Researcher: The target is a DUF3783 domain-containing protein from an Eggerthellaceae bacterium: MAKKQGKKGKGGGKAAGGAGAGGPLAALFNLDAGTSRGDAVRAVLAQQGIRAKTVTVDMLGDPVGAIAGLTGFRHLKKPFEGEPPQVEFMLLHKVAGGRLDELLAALREADAVVGCKAQVTQHNRLWPFATLVNEVSREHEAMSAAADRTK

The starting binder is a nanobody, numbered sequentially along its chain: EVQLVESGGGLVQAGDSLRLSCTASGRTISDLTVAWFRQAPGKEREFVSVIETDDGSTDYADSVRGRFSISADSAKNTVYLQMNSLKPEDTAVYYCAVDDTGKAVYLGKTTSYDHWGQGTQVTVSS

Predicted structure:
């Protein structure tokens, strides 16, 4: 009876640092809560102590820095014009090194891999979020096209 | 054309509180981005806090988060910076600034703001 794997449960204390506003973050687009895919990804993120944030269509024009909650970035309050990107996307902030490796392994184990993903960087934090999504998607398409070329 | 006047600076001891005021004239502060910056001797002007007066959203530099609070009183056309638990490293000239264009993406840099006050000195002795 008793569990006494408290070892596990208390390790979660570090989650305070991981779950706080300044801790690791994953911002998710086309992976909404309440969908099979979105719930699977969010469950893994929660297990890893990474806060999940939903990117909605009205946020696609916001800078990557605002999406990631970086100090000093404005929500531009502009409607996104045009067709929203159709890909699943995951933006990562403060998820690096071994933590990233653990996240990727856990996503794989849960069959919840997100193909298009990027880290917040000094360079991309000023970009509209949709611009980052489109660039990552184009890179993926270009790699697919290159792979299709006869060898 | 908006003009800004800061007030409320002074000499205080570490641990004390001060409230700075930035009073605007020539234009209402409604729908403006208003920020506080500070400049210590020999250093560049650095971001302290910002408020978007249209929806009341705020942001703070990490060095002051939890100690400083920015607010606006539209009736007085004034933005306040409440500074609690002051430290010697908070010693600086404090400036308020306005972006009235709404176009800046990053609000933590001086070049995002078109209008500046003259500054008010805050000195915190240990």
């Amino acid at each position: 009876m008793a569990k006494k794997q408290g070892k596990k449960g208390k390790g979660g204390g570090k989650a305070a640092g991981g779950a706080g506003a300044g801790g690791p973050l994953a911002a998710l687009f086309n992976l909404d809560a309440g969908t099979s895919r979105g719930d699977a990804v969010r469950a893994v993120l929660a297990q890893q102590g990474i806060r999940a944030k939903t990117v909605t269509v009205d946020m696609l024009g916001d800078p990557v820095g605002a999406i990631a909650g970086l100090t000093g970035f404005r929500h531009l309050k502009k409607p996104f014009e045009g067709e929203p990107p159709q890909v699943e996307f995951m933006l990562l902030h403060k998820v690096a090194g071994g933590r990233l490796d653990e996240l990727l392994a856990a996503l794989r184990e849960a069959d919840a891999v997100v193909g298009c993903k990027a880290q917040v960087t000094q360079h991309n934090r000023l970009w509209p979020f949709a611009t980052l999504v489109n660039e990552v998607s184009r890179e993926h398409e270009a790699m697919s096209a290159a792979a299709d070329r006869t060898k | 054309e908006v003009q800004l006047v800061e007030s409320g600076g002074g000499l205080v001891q570490a641990g004390d509180s001060l409230r700075l005021s930035c009073t605007a004239s020539g234009r209402t502060i409604s729908d403006l981005t208003v920020a506080w910056f500070r400049q210590a001797p020999g250093k560049e002007r650095e971001f302290v806090s910002v408020i978007e007066t249209d929806d009341g959203s705020t942001d703070y530099a990490d060095s002051v988060r939890g100690r400083f609070s920015i607010s606006a009183d539209s009736a007085k056309n004034t933005v306040y910076l409440q500074m609690n638990s002051l430290k010697p490293e908070d010693t600086a000239v404090y400036y308020c600034a306005v972006d009235d264009t709404g176009k800046a993406v990053y609000l933590g840099k001086t070049t995002s703001y078109d209008h500046w006050g003259q500054g008010t000195q805050v000195t915190v002795s240990s």

Where do they meet?

Modeller: Mainly along the target's loop from Thr71 to Lys77. The binder's Glu52 and Asp99 form salt bridges with target Arg74, and Asp55 with Lys77. Binder CDR3 hydrogen-bonds to the loop's backbone through Val105 and Leu107, while framework Phe47 rests on target Thr71. All structures and binding outcomes here come from computation rather than measurement.

Researcher: Binder Lys103, in CDR3, grazes target Arg74. How does Lys103Tyr affect the favourability of binding?

Modeller: Predicted favourability drops sharply, and no reliable pose emerges. So faint a contact doesn't explain the loss.

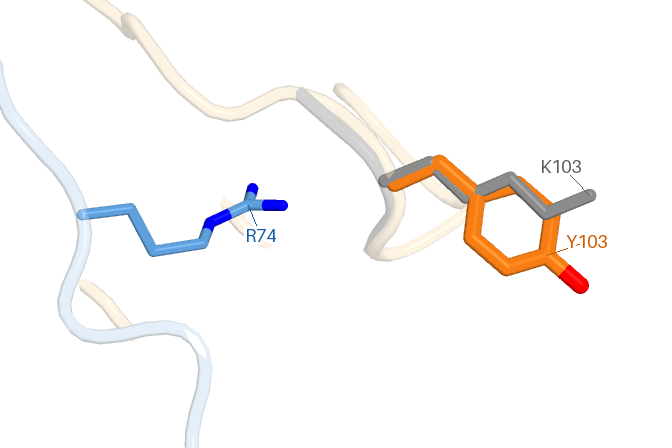
Lys103Tyr near target Arg74, with the old side chain gray, the new one orange and target residues blue. The close-ups each come from a single predicted structure, whose polar contacts are dashed; the text goes by what most predictions agree on, which may be fewer bonds.

Researcher: Ser57, in the binder's CDR2, has no steady contact. Does Ser57Trp make it stick better?

Modeller: Yes, predicted binding improves, making this the current lead. Tryptophan brushes target Phe73 and His75, although binder Gly102 loses its backbone hydrogen bond to Arg74. The large ring may cover surface that serine cannot reach.

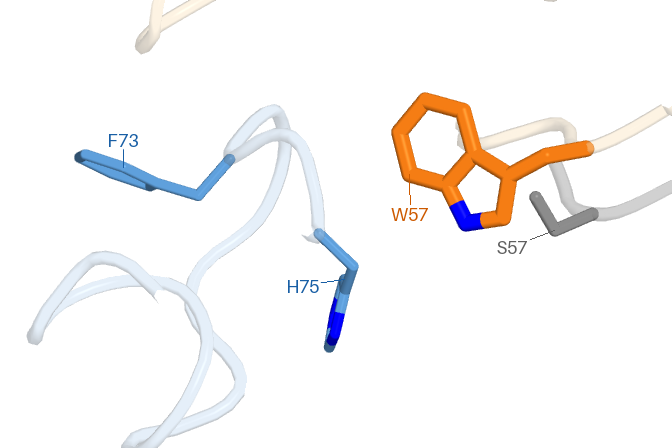
Ser57Trp beside target Phe73 and His75.

Researcher: Binder Leu107 bonds backbone to backbone with target Gly72 and lies against Arg74. Where does Leu107Trp land relative to the current lead?

Modeller: Far below it in the predictions, with no dependable placement. The extra bulk may disrupt that backbone pairing.

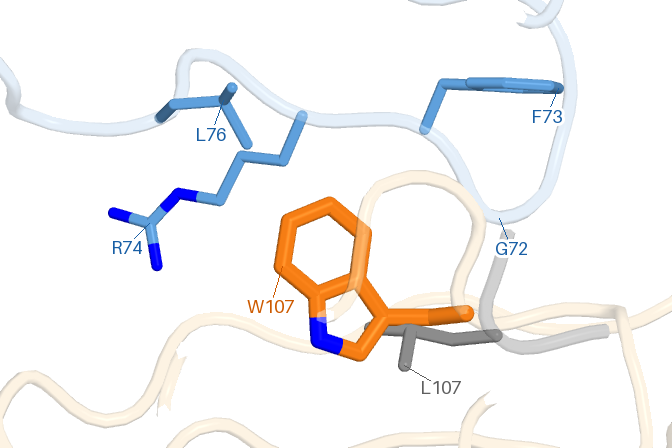
Leu107Trp with target Gly72, Phe73, Arg74 and Leu76.

Researcher: Neighbouring Tyr106 rests on target Gly72 and Phe73. Keep or cut Tyr106Glu+Leu107Trp?

Modeller: Cut; predicted binding is far worse and the pose uncertain. Leu107Trp does that alone, so this says little about glutamate.

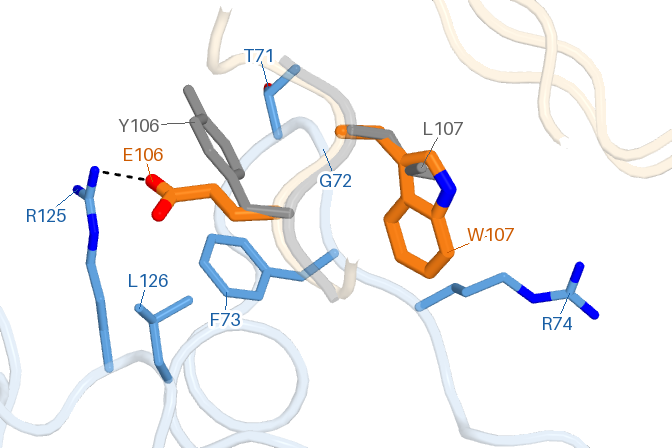
Tyr106Glu+Leu107Trp with target Thr71 through Arg74, Arg125 and Leu126.

Researcher: Asp31, in the binder's CDR1, makes no lasting contact. Is Asp31Thr an improvement?

Modeller: No, it is predicted to be on par. Threonine doesn't engage the target either, and the current lead stands.

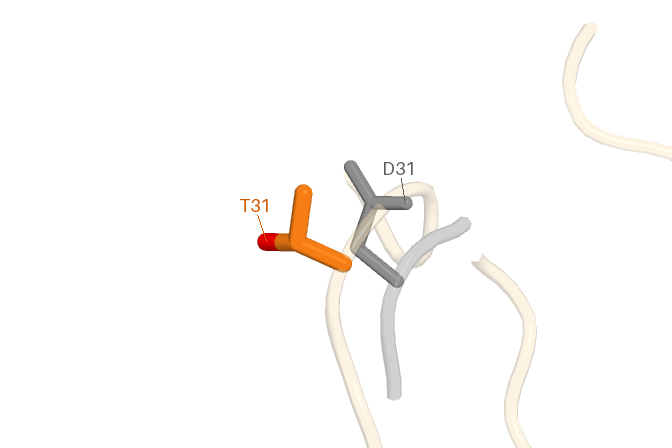
Asp31Thr, with no target residue close enough to draw.

Researcher: Binder Gly102 now only skims target Arg74. What does Gly102Trp do to favourability?

Modeller: It falls steeply in the model, leaving no trustworthy pose. CDR3 may need glycine's flexibility or small size here.

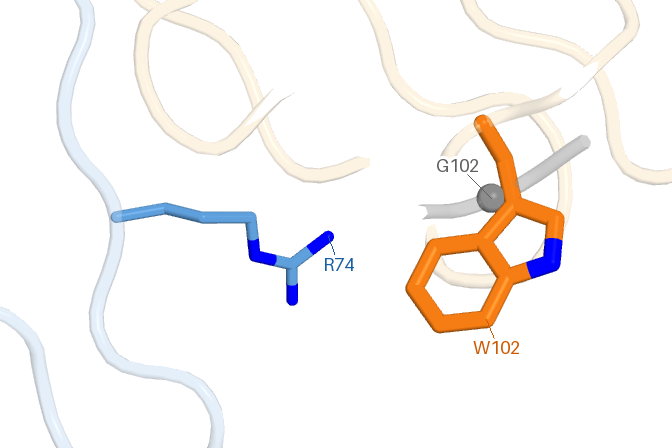
Gly102Trp near target Arg74.

Researcher: Back at binder Leu107, against target Gly72 and Arg74, does Leu107Thr help it stick?

Modeller: No, predicted binding is much worse, without a settled pose. A smaller, polar side chain fares badly too, suggesting bulk isn't the only issue.

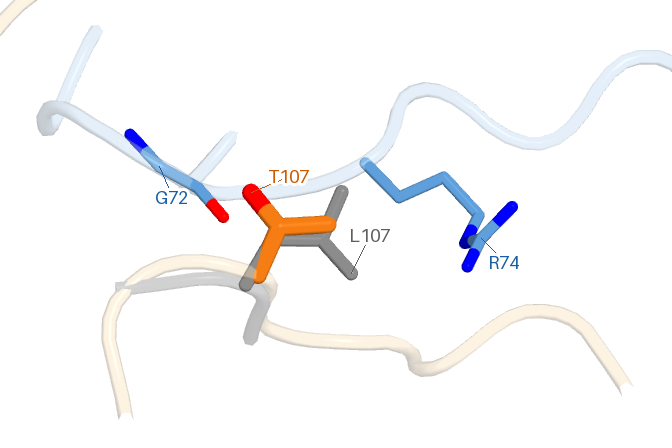
Leu107Thr with target Gly72 and Arg74.

Researcher: CDR1's Thr33 lightly touches target Arg74 in the current lead. Where does Thr33Trp land?

Modeller: Far below, by prediction, and the placement is unreliable. Tryptophan may crowd the acidic binder residues that receive the arginine.

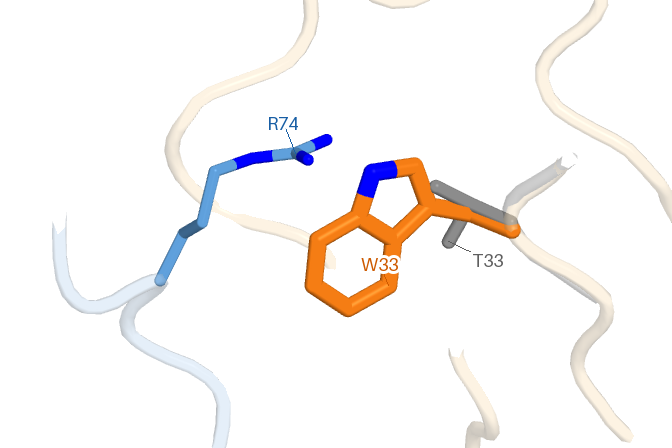
Thr33Trp near target Arg74.

Researcher: Binder Asp55 now just grazes target Lys77, and Leu107 still meets Gly72 and Arg74. Your call on Asp55Asn+Leu107Gln?

Modeller: Cut; computed binding worsens greatly, with no convincing pose. Losing the negative charge or making position 107 polar could each be responsible.

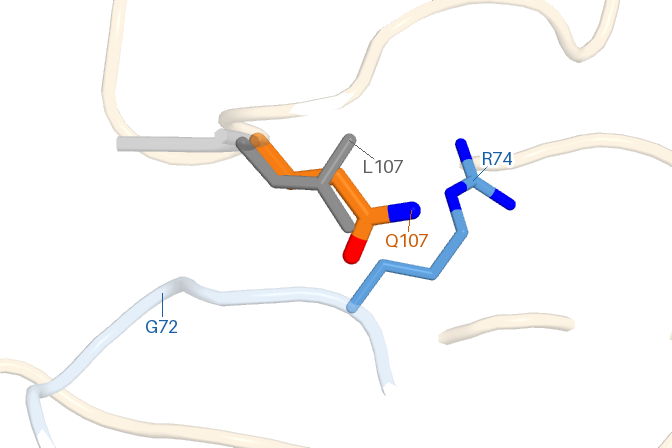
The Leu107Gln substitution with target Gly72 and Arg74.

Researcher: Is Leu107Val, at that same contact with Gly72 and Arg74, an improvement?

Modeller: No, it is a large predicted step backward. Valine keeps the backbone bond but packs against Gly72 instead of Arg74. Binder Glu52 gains packing on Arg74, and Trp57 on Phe73 and Arg74, yet Asp99 and Ala104 lose their bonds to the arginine. Leucine's particular shape seems to matter, beyond its being hydrophobic.

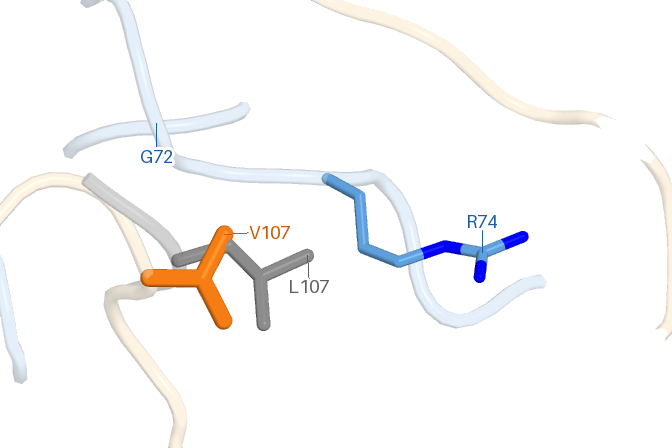
Leu107Val with target Gly72 and Arg74.

Researcher: How does Tyr106Leu, replacing the ring on target Gly72 and Phe73, affect favourability?

Modeller: Predicted favourability goes far down, and no clear pose remains. Leucine may lose tyrosine's flat packing without offering a polar interaction in return.

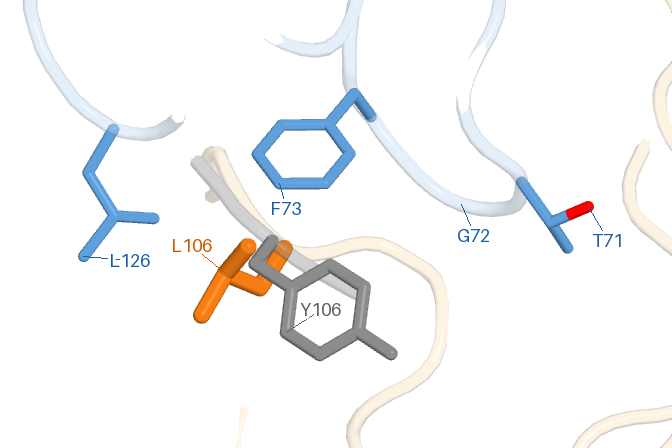
Tyr106Leu with target Thr71, Gly72, Phe73 and Leu126.

Researcher: Binder Ala104 hydrogen-bonds through its backbone to target Arg74, and Tyr106 covers Gly72 and Phe73. Does Ala104Ser+Tyr106Glu stick better?

Modeller: Yes, predicted binding improves, and this becomes the current lead. The pose shifts: Glu106 lies against target Phe73 and forms a salt bridge with Arg125 on a helix, while Ser104 has no steady contact. Target Arg74 trades its bridge with Asp99 for one with Asp55 and gains packing from Glu52, and Trp57 settles on Phe73. Binder Asp59 and Arg65 let go of Thr71. The Arg125 bridge is a plausible reason for the gain, but neither substitution is tested alone.

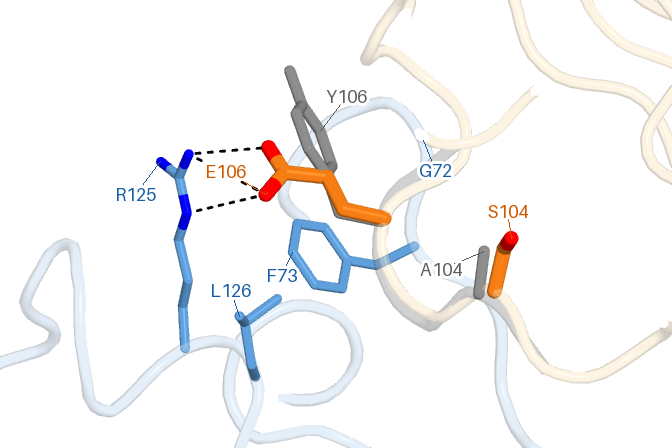
Ala104Ser+Tyr106Glu with target Gly72, Phe73, Arg125 and Leu126.

Researcher: Binder Asp59 and Leu107 both bond to target Gly72's backbone, and Glu106 meets Phe73 and Arg125. Where does Asp59Ser+Glu106Asp+Leu107Phe land?

Modeller: Far below the current lead in the model, with no credible pose. Shorter side chains might miss Gly72 and Arg125, or phenylalanine might fit poorly; the effects can't be separated.

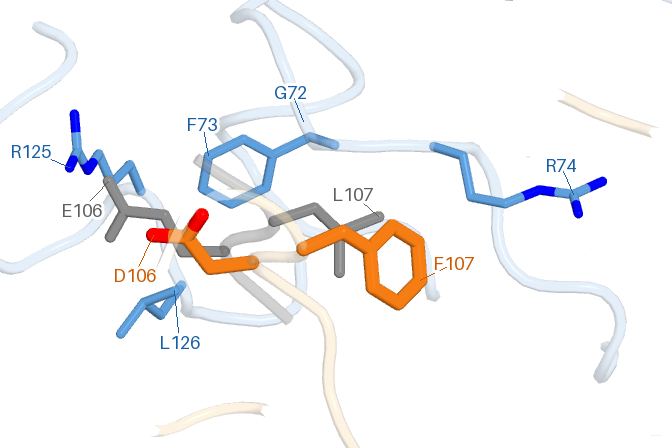
Glu106Asp and Leu107Phe with target Gly72, Phe73, Arg74, Arg125 and Leu126.

Researcher: In the shifted pose, Leu107 both bonds to and packs against target Gly72. Keep or cut Leu107Trp here?

Modeller: Cut; predicted binding is again far worse and the placement unresolved. The shift apparently makes no room for tryptophan.

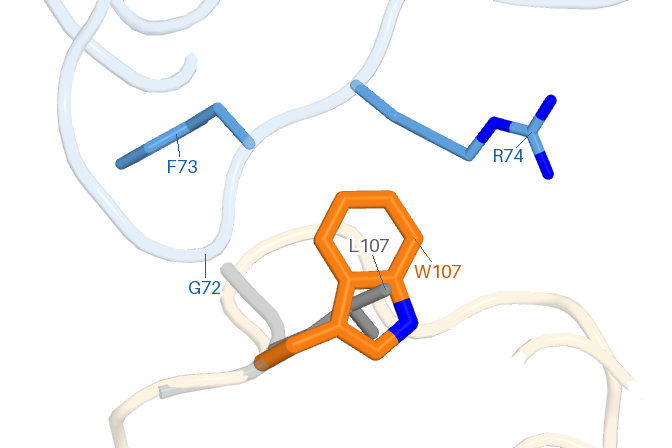
Leu107Trp with target Gly72, Phe73 and Arg74.

Researcher: CDR3's Ser112 has no steady contact, while Leu107 sits on Gly72. Is Leu107Trp+Ser112Ala an improvement?

Modeller: No, it is a big predicted step back, without a dependable pose. Alanine doesn't rescue the tryptophan, and its own effect is unknown.

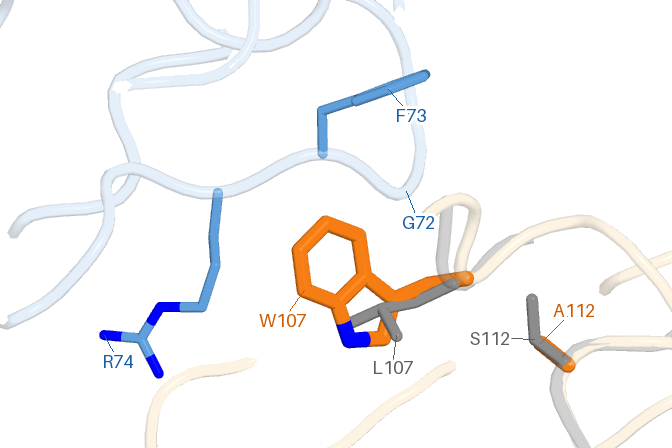
Leu107Trp+Ser112Ala with target Gly72, Phe73 and Arg74.

Researcher: In CDR2, Ile51 and Gly56 make no lasting contact, and Trp57 lies on target Phe73 and Arg74. How does Ile51Gln+Gly56Glu+Trp57Tyr affect favourability?

Modeller: Computed favourability drops heavily, and the pose is uncertain. The smaller ring may cover less, or the other substitutions may distort CDR2.

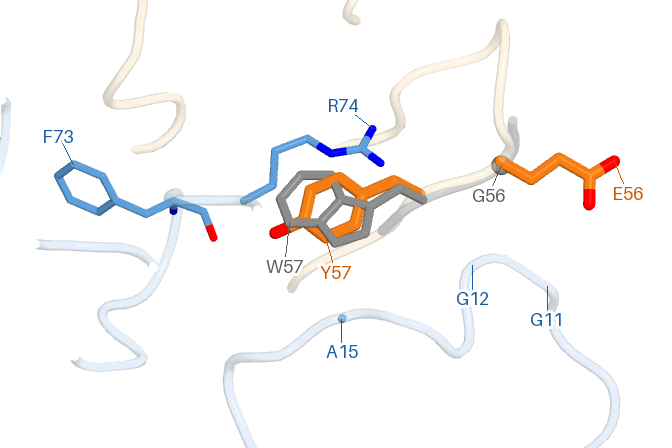
Gly56Glu and Trp57Tyr with target Gly11, Gly12, Ala15, Phe73 and Arg74.

Researcher: Binder Asp31 has no steady contact, Gly108 skims target Gly72, and Lys109 sits near the similarly charged target Arg125. Does Asp31Thr+Gly108Ala+Lys109Ser stick better?

Modeller: Yes, predicted binding improves, giving a new current lead. Ala108 packs against target Thr71, while Thr31 and Ser109 make no steady contact. Asp31Thr alone was neutral earlier, so added packing and relief of charge repulsion are likelier reasons, though neither is isolated.

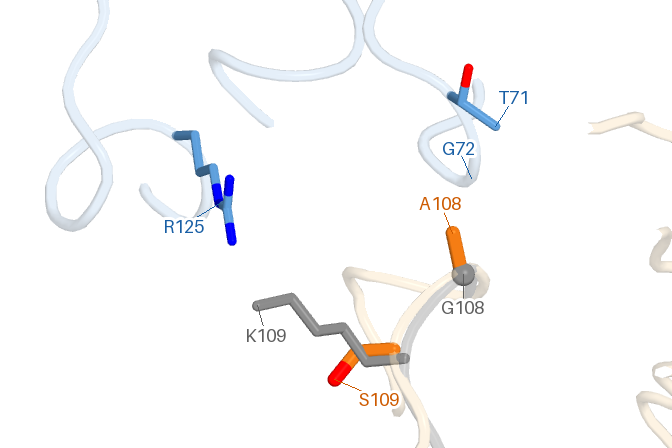
Gly108Ala and Lys109Ser with target Thr71, Gly72 and Arg125.

Researcher: Which candidate is best overall?

Modeller: That last one, carrying Asp31Thr+Ser57Trp+Ala104Ser+Tyr106Glu+Gly108Ala+Lys109Ser. It is predicted to bind far better than the start, with a confidently modelled interface.

Its sequence is: EVQLVESGGGLVQAGDSLRLSCTASGRTISTLTVAWFRQAPGKEREFVSVIETDDGWTDYADSVRGRFSISADSAKNTVYLQMNSLKPEDTAVYYCAVDDTGKSVELASTTSYDHWGQGTQVTVSS

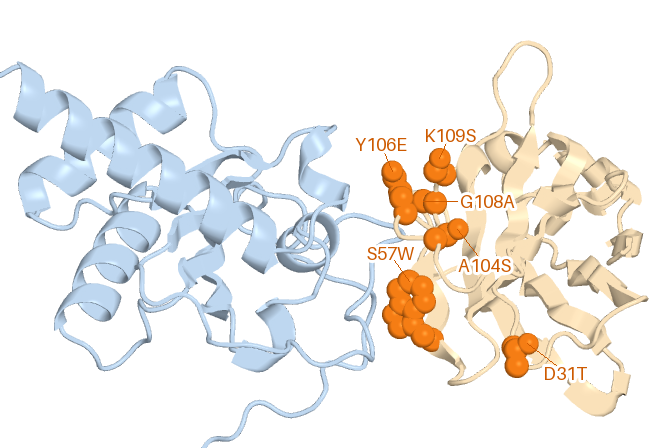
The final complex, with the target pale blue, the binder pale orange and side chains that differ from the start as orange spheres.

Researcher: What does this target want from a binder?

Modeller: The predictions favour acidic side chains facing its positive charges: binder Glu52 and Asp55 at Arg74, Asp54 and Asp55 at Lys77, and Glu106 at Arg125, preferably without a lysine nearby at 109.

They also favour close nonpolar packing: binder Trp57 on target Phe73 and Arg74, Val105 on Pro63, Phe73 and Leu126, and Phe47 and Ala108 on Thr71. Binder Asp59 and Leu107 hold the backbone of target Gly72, and every candidate replacing that leucine is predicted to be far worse.

The models also argue against tryptophan at binder positions 33 and 102, tyrosine at 103 and leucine at 106. Of the large rings introduced, only tryptophan at 57 brings a predicted gain.